# Mutating a minibinder against a Pantoea winged helix-turn-helix protein

The target was a winged helix-turn-helix domain-containing protein from Pantoea, possibly a single domain of it.

Target sequence: MIYIIDDQVSYKSDDCTLSHIPTQESLSLSISSGRLFEQLLNSGGEILARDTLLTEVWDKYGLRGSNSNLNQYLSIVRRALAAYGCENLIITIPKIGIRLNTDIKIERQSAPVMGVTEVLTDDISE

Starting 66-residue minibinder: SDDDDDDDDDDSDGNNFSDKQLDKIAKYIAKQNGLPPGSPRVISQLDLLNDQGGLKDVWKAVKKAS

The two are predicted to dock like this:
């Protein structure tokens, strides 16, 4: 899955690669950070409860998560995003959960999106 | 209660750090690799160490180097 964030940053969940579109520079997230970020990216701006994130990122994989761990992963993911100028994407709502800033556009791409589907309606209808 | 910071009374905690502490760890990693502290490679390494439980050991090295 490929996520385009504010037309500035792309995230490839298959290999946990965060890329800065203007410069083509990239960094790799760790496995758990990548899971955490993808949970948020798939939420559609919905508030995700901390327990949901702990389950989806750690418990399902036989790992131990905690709220303190979660906070530190969030801090580090925020740093990765800030390195590419994407600040304020991740919002902590005290005592409730975590959500993405809905003022920032996120687009999802799961296949070659270079116009294949749009162009295909006429060209590839074989 | 040991040489640890005062996170918890006992056990295995101490792998959680303030933003200021994370900044110092990032600067340490950057120095070890000849990179700017905000560079993507430094952040990626910070993240990997966090995921592997290695930040506590790096923090000890940061405190010794300071």
């Amino acid at each position: 899955m490929i996520y385009i964030i504010d037309d500035q940053v792309s995230y490839k969940s298959d290999d946990c690669t965060l890329s800065h579109i203007p410069t083509q520079e990239s960094l790799s997230l760790s496995i758990s950070s990548g899971r955490l970020f993808e949970q948020l990216l798939n939420s559609g701006g919905e508030i995700l409860a901390r327990d949901t994130l702990l389950t989806e990122v750690w418990d399902k994989y036989g790992l131990r998560g905690s709220n303190s761990n979660l906070n530190q992963y969030l801090s580090i993911v925020r740093r990765a995003l800030a390195a590419y100028g994407c600040e304020n994407l991740i919002i902590t709502i005290p005592k409730i959960g975590i959500r993405l800033n809905t003022d920032i556009k996120i687009e999802r791409q799961s296949a070659p999106v270079m116009g294949v589907t749009e162009v295909l309606t006429d060209d590839i209808s074989e | 209660s040991d040489d640890d910071d005062d996170d918890d009374d006992d056990d295995s905690d101490g792998n959680n750090f303030s933003d200021k502490q994370l900044d110092k760890i990032a600067k340490y990693i950057a120095k070890q690799n000849g990179l700017p502290p905000g560079s993507p490679r430094v952040i990626s390494q910070l993240d990997l160490l966090n995921d592997q439980g290695g930040l506590k050991d790096v923090w000890k090295a940061v405190k010794k180097a300071s």

The target site comprised a strand and loop (E25 to S30), the adjoining helical residues I31 to S33, and a helical surface from S68 to Y84. The binder met it with a loop (N15 to F17), helix 1 (D19 to D23) and helix 2 (P40 to D51). All structures and effects on binding were computed, not measured. Every mutation was made in the binder, using the best design so far as the parent.

## 1. D19Y, D47Y and L55F

D19 hydrogen-bonded to target S75 and formed a salt bridge with R79, D47 hydrogen-bonded to target S30 and S33, and L55 grazed target Q72. After these mutations, the binder was predicted to hold the target far more loosely than the parent did. No reliable pose emerged. Replacing both aspartates with bulky rings probably disrupted polar anchors at both ends of the site.

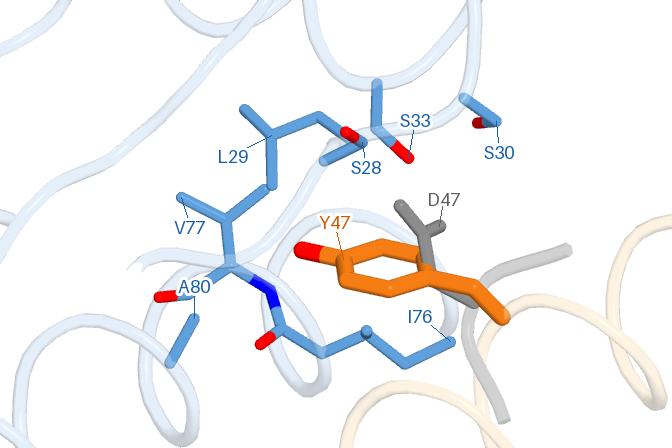
D47Y near target S30, S33 and I76, with the old side chain gray, the new one orange and target residues blue. Throughout, dashed lines are the polar contacts of just the one model drawn; the text follows the consensus of the predictions, so the two can differ.

## 2. D19A, P40F and L48E

D19 bonded to target S75 and R79, P40 rested against target E25, L27 and Y84, and L48 brushed target S30. Carrying these mutations, the modelled complex appeared less stable. F40 additionally reached target S26 and A83, and E48 contacted S30, but A19 kept only a backbone bond to R79, and binder S44 lost its bond to target S28. The added contacts apparently did not repay the polar losses.

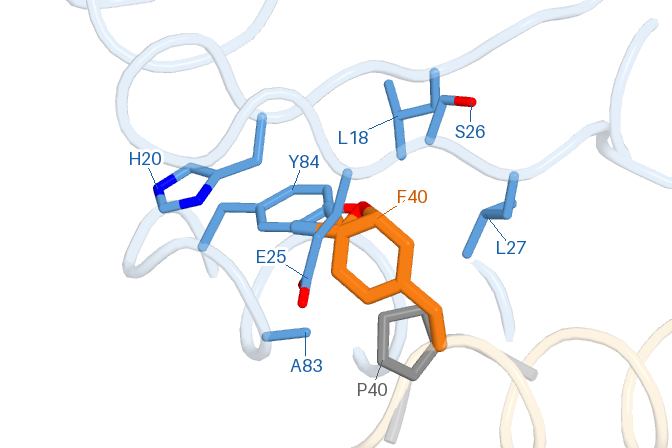
P40F beside target E25, L27, A83 and Y84.

## 3. N16S, L22A and D51P

N16 lay against target S68, L22 against target Q72 and R79, and D51 hydrogen-bonded to target I31, S32 and Y73. The mutant was predicted to bind much more weakly and could not be placed with confidence. Proline lacks the carboxylate and tends to distort helices, making D51P a plausible cause, although alanine also removed much of the L22 side chain.

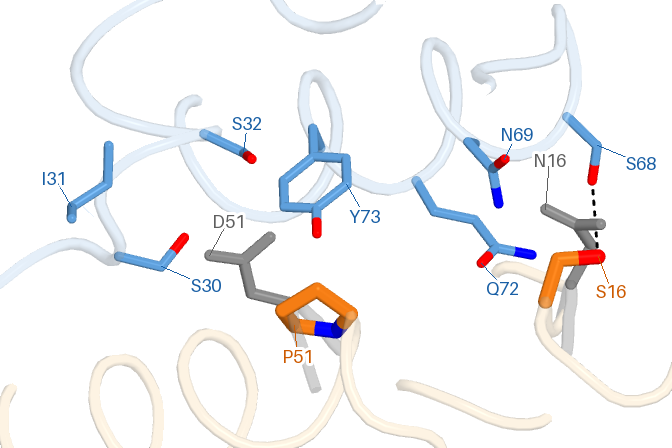
D51P and N16S with target I31, S32, S68 and Y73.

## 4. D47S and N50I

D47 bonded to target S30 and S33 and touched I76, while N50 hydrogen-bonded to target Q72. Introducing both mutations decreased the predicted affinity. S47 still bonded to the serines but no longer reached I76. I50 lay against target Q72, Y73 and I76 without a hydrogen bond. Either loss could have contributed.

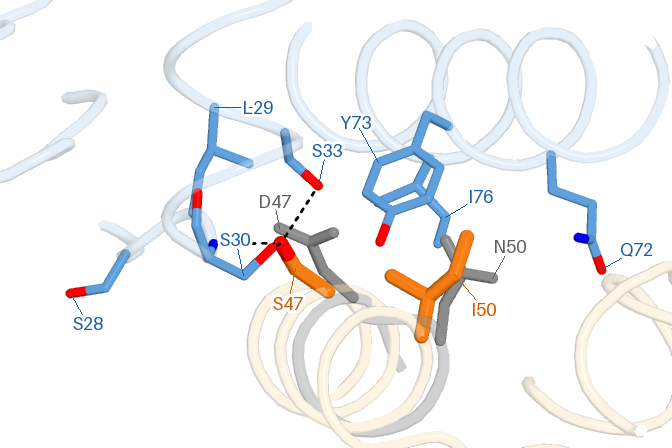
D47S and N50I among target S30, S33, Q72 and I76.

## 5. S44K, D47E and N50L

S44 bonded to the backbone of target S28, D47 to target S30 and S33, and N50 to target Q72. With these mutations, the modelled binder appeared to bind about as tightly, and the parent was retained. K44 kept the backbone bond and reached target L27, and E47 preserved the aspartate's contacts. L50 touched Q72 and Y73 without bonding, suggesting that the hydrogen bond from position 50 was dispensable in this combination.

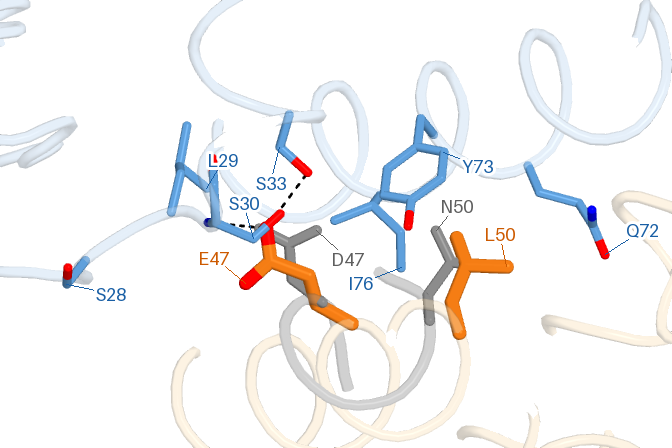
D47E and N50L among target S30, S33, Q72 and Y73.

## 6. D23Y and N50V

D23 formed a salt bridge with target R79, and N50 bonded to target Q72. The prediction suggested that this pair hurt binding. Y23 only grazed R79, V50 retained contact with target Y73 and I76 but not Q72, and binder D51 lost its bond to the target S32 backbone. Removing a negative charge beside the arginine was a likely cost, though it was not tested alone.

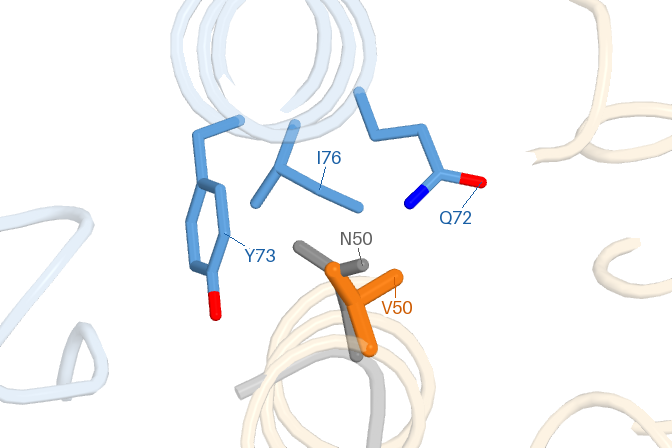
N50V beside target Q72, Y73 and I76.

## 7. D51E and L55D

D51 bonded to target I31, S32 and Y73, whereas L55 scarcely reached target Q72. After the mutations, the binder's predicted hold was looser. E51 bonded to target S30, S32 and Y73 but not I31, and D55 gained a hydrogen bond to Q72. These contacts did not readily explain the decline. Aspartate, a poor helix former, may have unsettled binder helix 3.

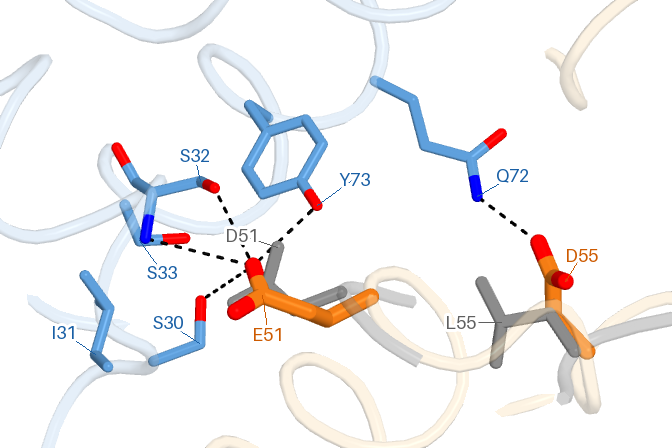
D51E and L55D near target S30, S32, Q72 and Y73.

## 8. D19W, L22I and L55T

D19 engaged target S75 and R79, L22 lay against Q72 and R79, and L55 skimmed Q72. The mutant complex was computed to be far less stable. The pose shifted: W19 hardly met R79, I22 touched only Q72, and T55 made no persistent contact. The binder loop also lost its contacts with target S68 and Q72, consistent with the D19 region helping to position it.

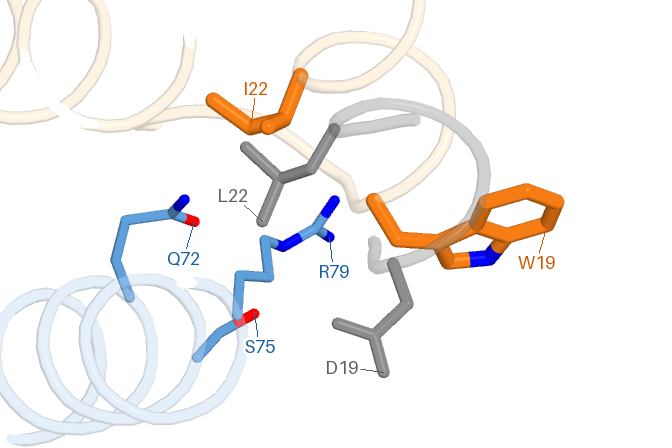
D19W and L22I with target Q72, S75 and R79.

## 9. D13E and L48K

D13 had no lasting contact with the target, and L48 only brushed target S30. The mutant was predicted to bind much as before and was not adopted. E13 remained free and K48 marginal, so both positions were probably too peripheral for these changes to matter.

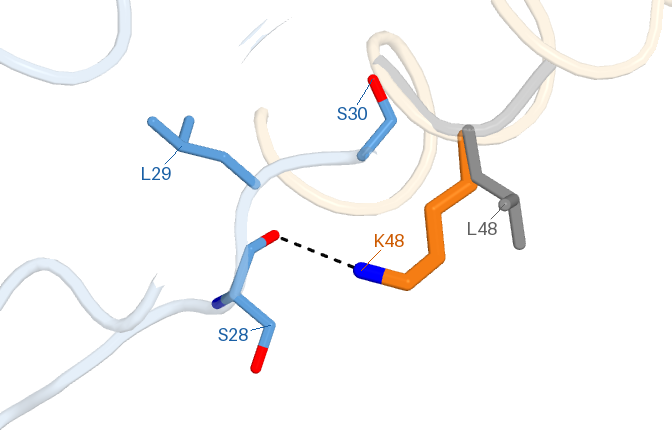
L48K near target S28, L29 and S30.

## 10. N16I and S44H

N16 touched target S68, and S44 bonded to the backbone of target S28. Introducing the pair increased the predicted affinity, and this mutant became the parent. I16 contacted both S68 and N69, while H44 kept the backbone bond and also lay against S28. Binder D51 lost its bond to the target S32 backbone. Broader contact at the edges of the site probably helped, but neither mutation could be credited alone.

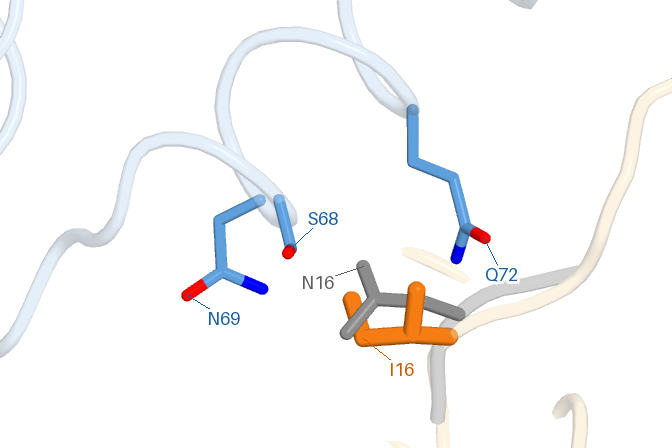
N16I beside target S68, N69 and Q72.

## 11. D13N and L46M

D13 lay outside the interface, and L46 rested on target I76. With these mutations, modelled binding appeared about as tight, and the parent was kept. N13 stayed out of contact, and M46 lightly touched target I76 and R79. A flexible hydrophobic side chain was apparently an adequate substitute for leucine.

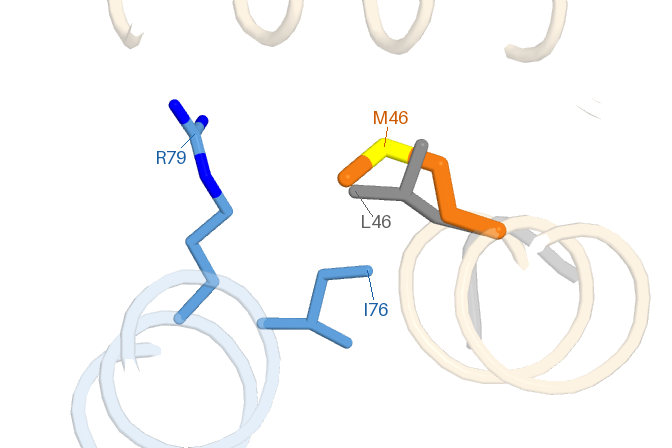
L46M beside target I76 and R79.

## 12. F17Y, D47E and D51N

The F17 backbone bonded to target Q72, D47 to target S30 and S33, and D51 to target I31, S32 and Y73. In the prediction, the combination seemed to hurt binding. Y17 and E47 preserved their predecessors' bonds, but N51 bonded only to Y73. The neutral amide was the likeliest cause, since a carboxylate better accepts hydrogen bonds from the exposed backbone and serine hydroxyl at the start of this target helix.

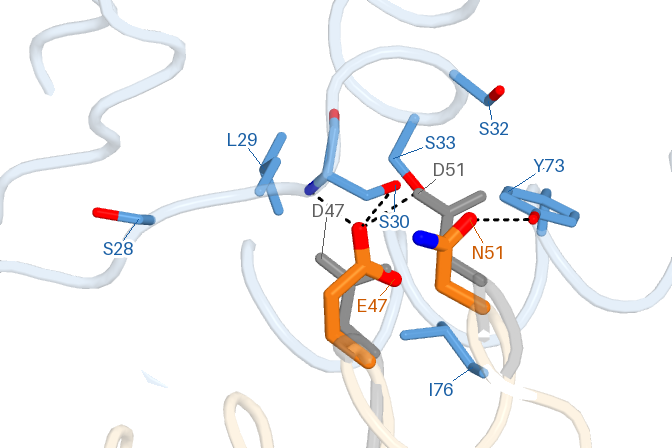
D47E and D51N among target S30, S32, S33 and Y73.

## 13. I43Q, D47L and D51N

I43 lay against target R79 and A80, while D47 and D51 bonded to the target's S30 to S33 segment. After these mutations, the binder was expected to hold on far more loosely. Q43 touched target R79 and A83, L47 touched L29 and I76, and N51 touched S30, all without hydrogen bonds. Binder H44 also left target S28. Losing the whole polar network in this region probably accounted for much of the drop.

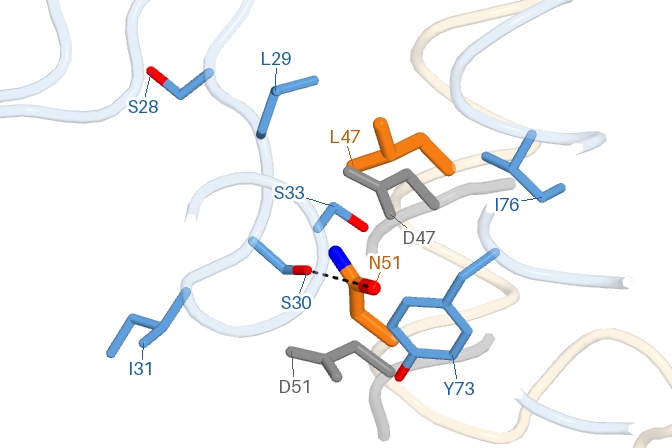
D47L and D51N near target L29, S30, S33 and I76.

## 14. I16A, F17N and D23R

I16 contacted target S68 and N69, the F17 backbone bonded to target Q72, and D23 paired with target R79. Carrying these mutations, the complex appeared far less stable in the model, and its arrangement was uncertain. Arginine at position 23 would be expected to repel R79, and removing both hydrophobic side chains may have loosened the binder loop.

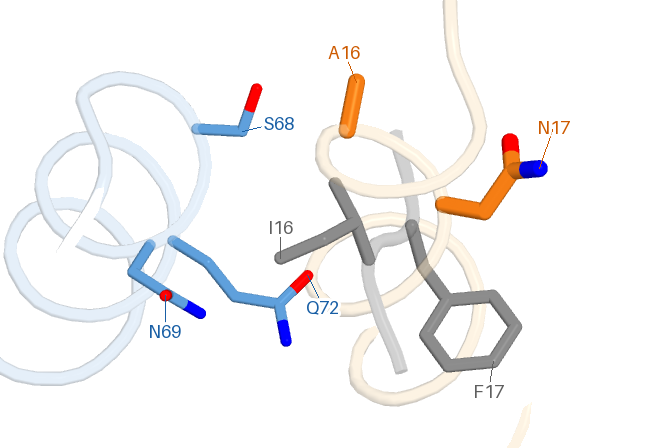
I16A and F17N, overlaid on the parent's pose, with target S68, N69 and Q72.

## 15. L22E, L46V and D47E

L22 touched target Q72, L46 touched target I76, and D47 bonded to target S30 and S33. The mutant was predicted to bind much more weakly, with no dependable pose. Because D47E had been tolerated in mutant 5, suspicion fell on the leucine replacements. A charge at position 22 and a shorter, branched side chain at 46 may have disturbed hydrophobic packing.

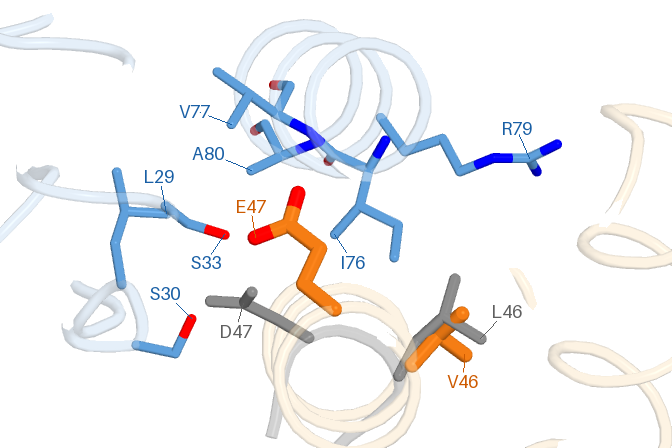
D47E and L46V, overlaid on the parent's pose, with target S30, S33 and I76.

## 16. I16H and L22W

I16 lay against target S68 and N69, and L22 against target Q72. Introducing these mutations lowered the computed affinity. H16 touched target N71 instead, and W22 spread across Q72, S75, I76 and R79. Meanwhile, binder D19 lost its bond to S75, L46 its contact with I76, and N50 its bond to Q72. The large ring may have gained its contacts by displacing its neighbors.

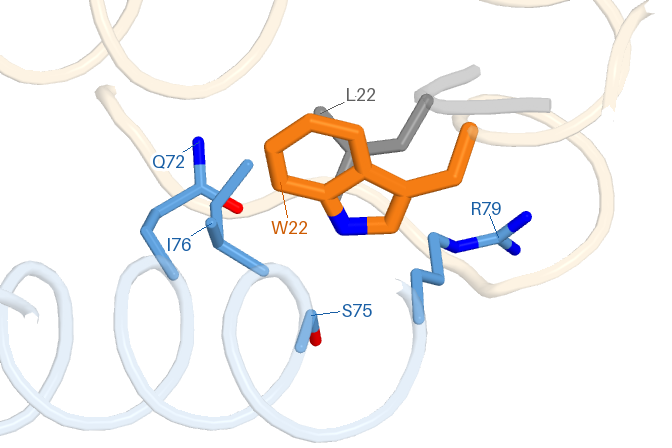
L22W beside target Q72, S75, I76 and R79.

## 17. I43F and L55K

I43 rested against target R79 and A80, and L55 grazed target Q72. With this pair, the modelled binder appeared to bind far less tightly. F43 additionally reached target A83, and K55 bonded to Q72, but binder N15 and N50 both lost their bonds to that glutamine. The lysine may have competed for Q72, or the bulkier ring may have unseated helix 2.

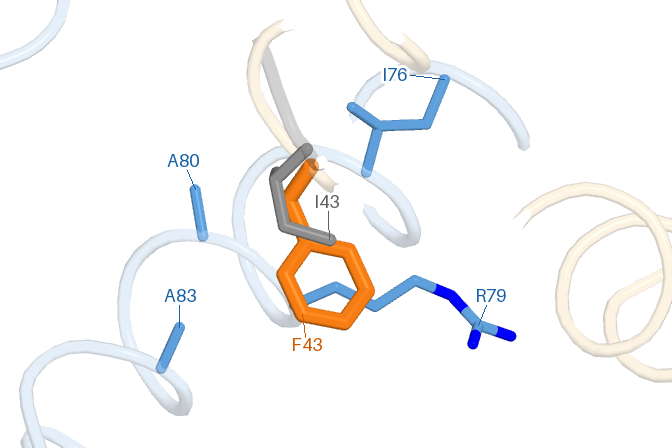
I43F beside target I76, R79, A80 and A83.

## 18. N15K and L46P

The N15 backbone bonded to target Q72, and L46 contacted target I76. The prediction indicated that these mutations badly hurt binding, and it yielded no trustworthy pose. Lysine could in principle keep a backbone bond, so the likelier cause was proline distorting helix 2, which carried much of the interface.

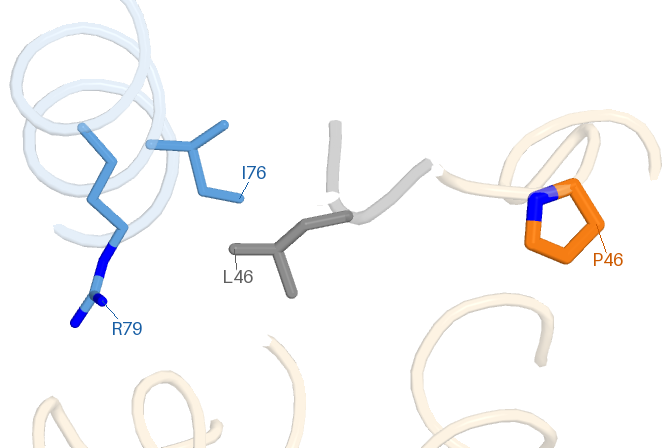
L46P, overlaid on the parent's pose, with target I76 and R79.

## 19. D8E, N15G and D51E

D8 made no stable contact, the N15 backbone bonded to target Q72, and D51 bonded to target I31, S32 and Y73. After these mutations, the binder was predicted to hold the target more tightly, and the mutant was adopted. E8 remained free and G15 kept its bond. E51 bonded to S32 and Y73, exchanging the I31 backbone for that of S32. Glycine may have relaxed the loop, or glutamate may have fitted better. D51E had also appeared in the less favorable mutant 7, so its own contribution remained unresolved.

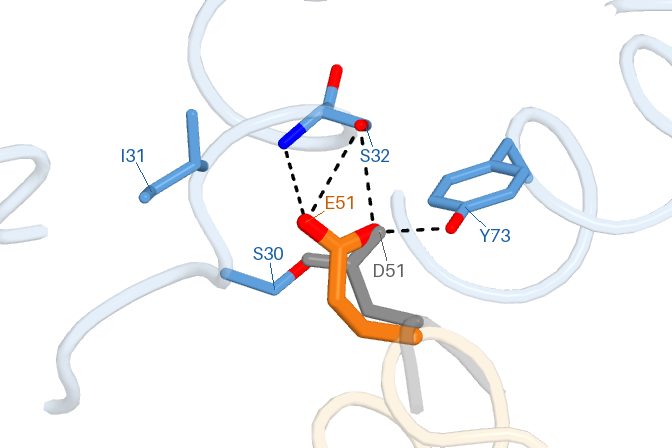
D51E among target S30, I31, S32 and Y73.

## What the predictions favored

Mutant 19 was the best design overall, with a confidently modelled interface and better predicted binding than the start. It carried N16I and S44H, followed by D8E, N15G and D51E.

Final sequence: SDDDDDDEDDDSDGGIFSDKQLDKIAKYIAKQNGLPPGSPRVIHQLDLLNEQGGLKDVWKAVKKAS

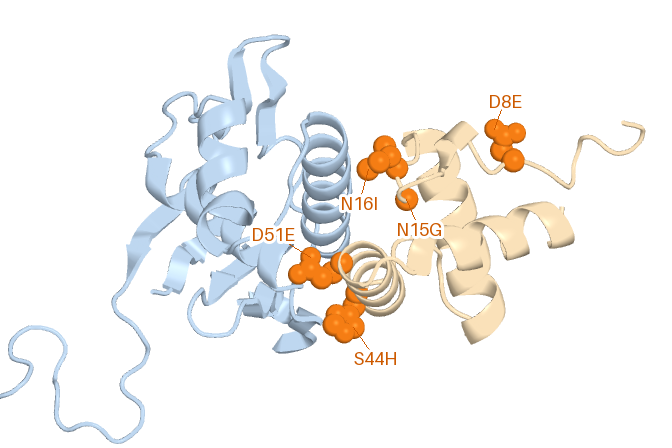
The final complex, with the target pale blue, the binder pale orange and side chains differing from the start as orange spheres.

Mutations were always combined, so preferences at single positions remained inferences. The predictions favored acidic binder residues at both ends of the site: D19 and D23 facing target R79, and aspartate or glutamate at 47 and 51 facing target S30 to S33 and Y73. Between them, they favored medium-sized hydrophobic side chains, namely L22 against target Q72, I43 against R79 and A80, and leucine or methionine at 46 near I76.

Target Q72 was held by binder N50, for which leucine was tolerated in one combination, and by the backbone at 15 and 17. At the edges, the favored design placed I16 against target S68 and N69, H44 against S28, and P40 against E25, L27, A83 and Y84.

The predictions disfavored mutants that removed the acidic anchors, set a positive charge beside target R79, put proline at 46 or 51, or placed aromatic rings at 19, 22, 43 or 47. New contacts, including bonds from position 55 to target Q72, brought no predicted benefit when they came at the expense of the established anchors.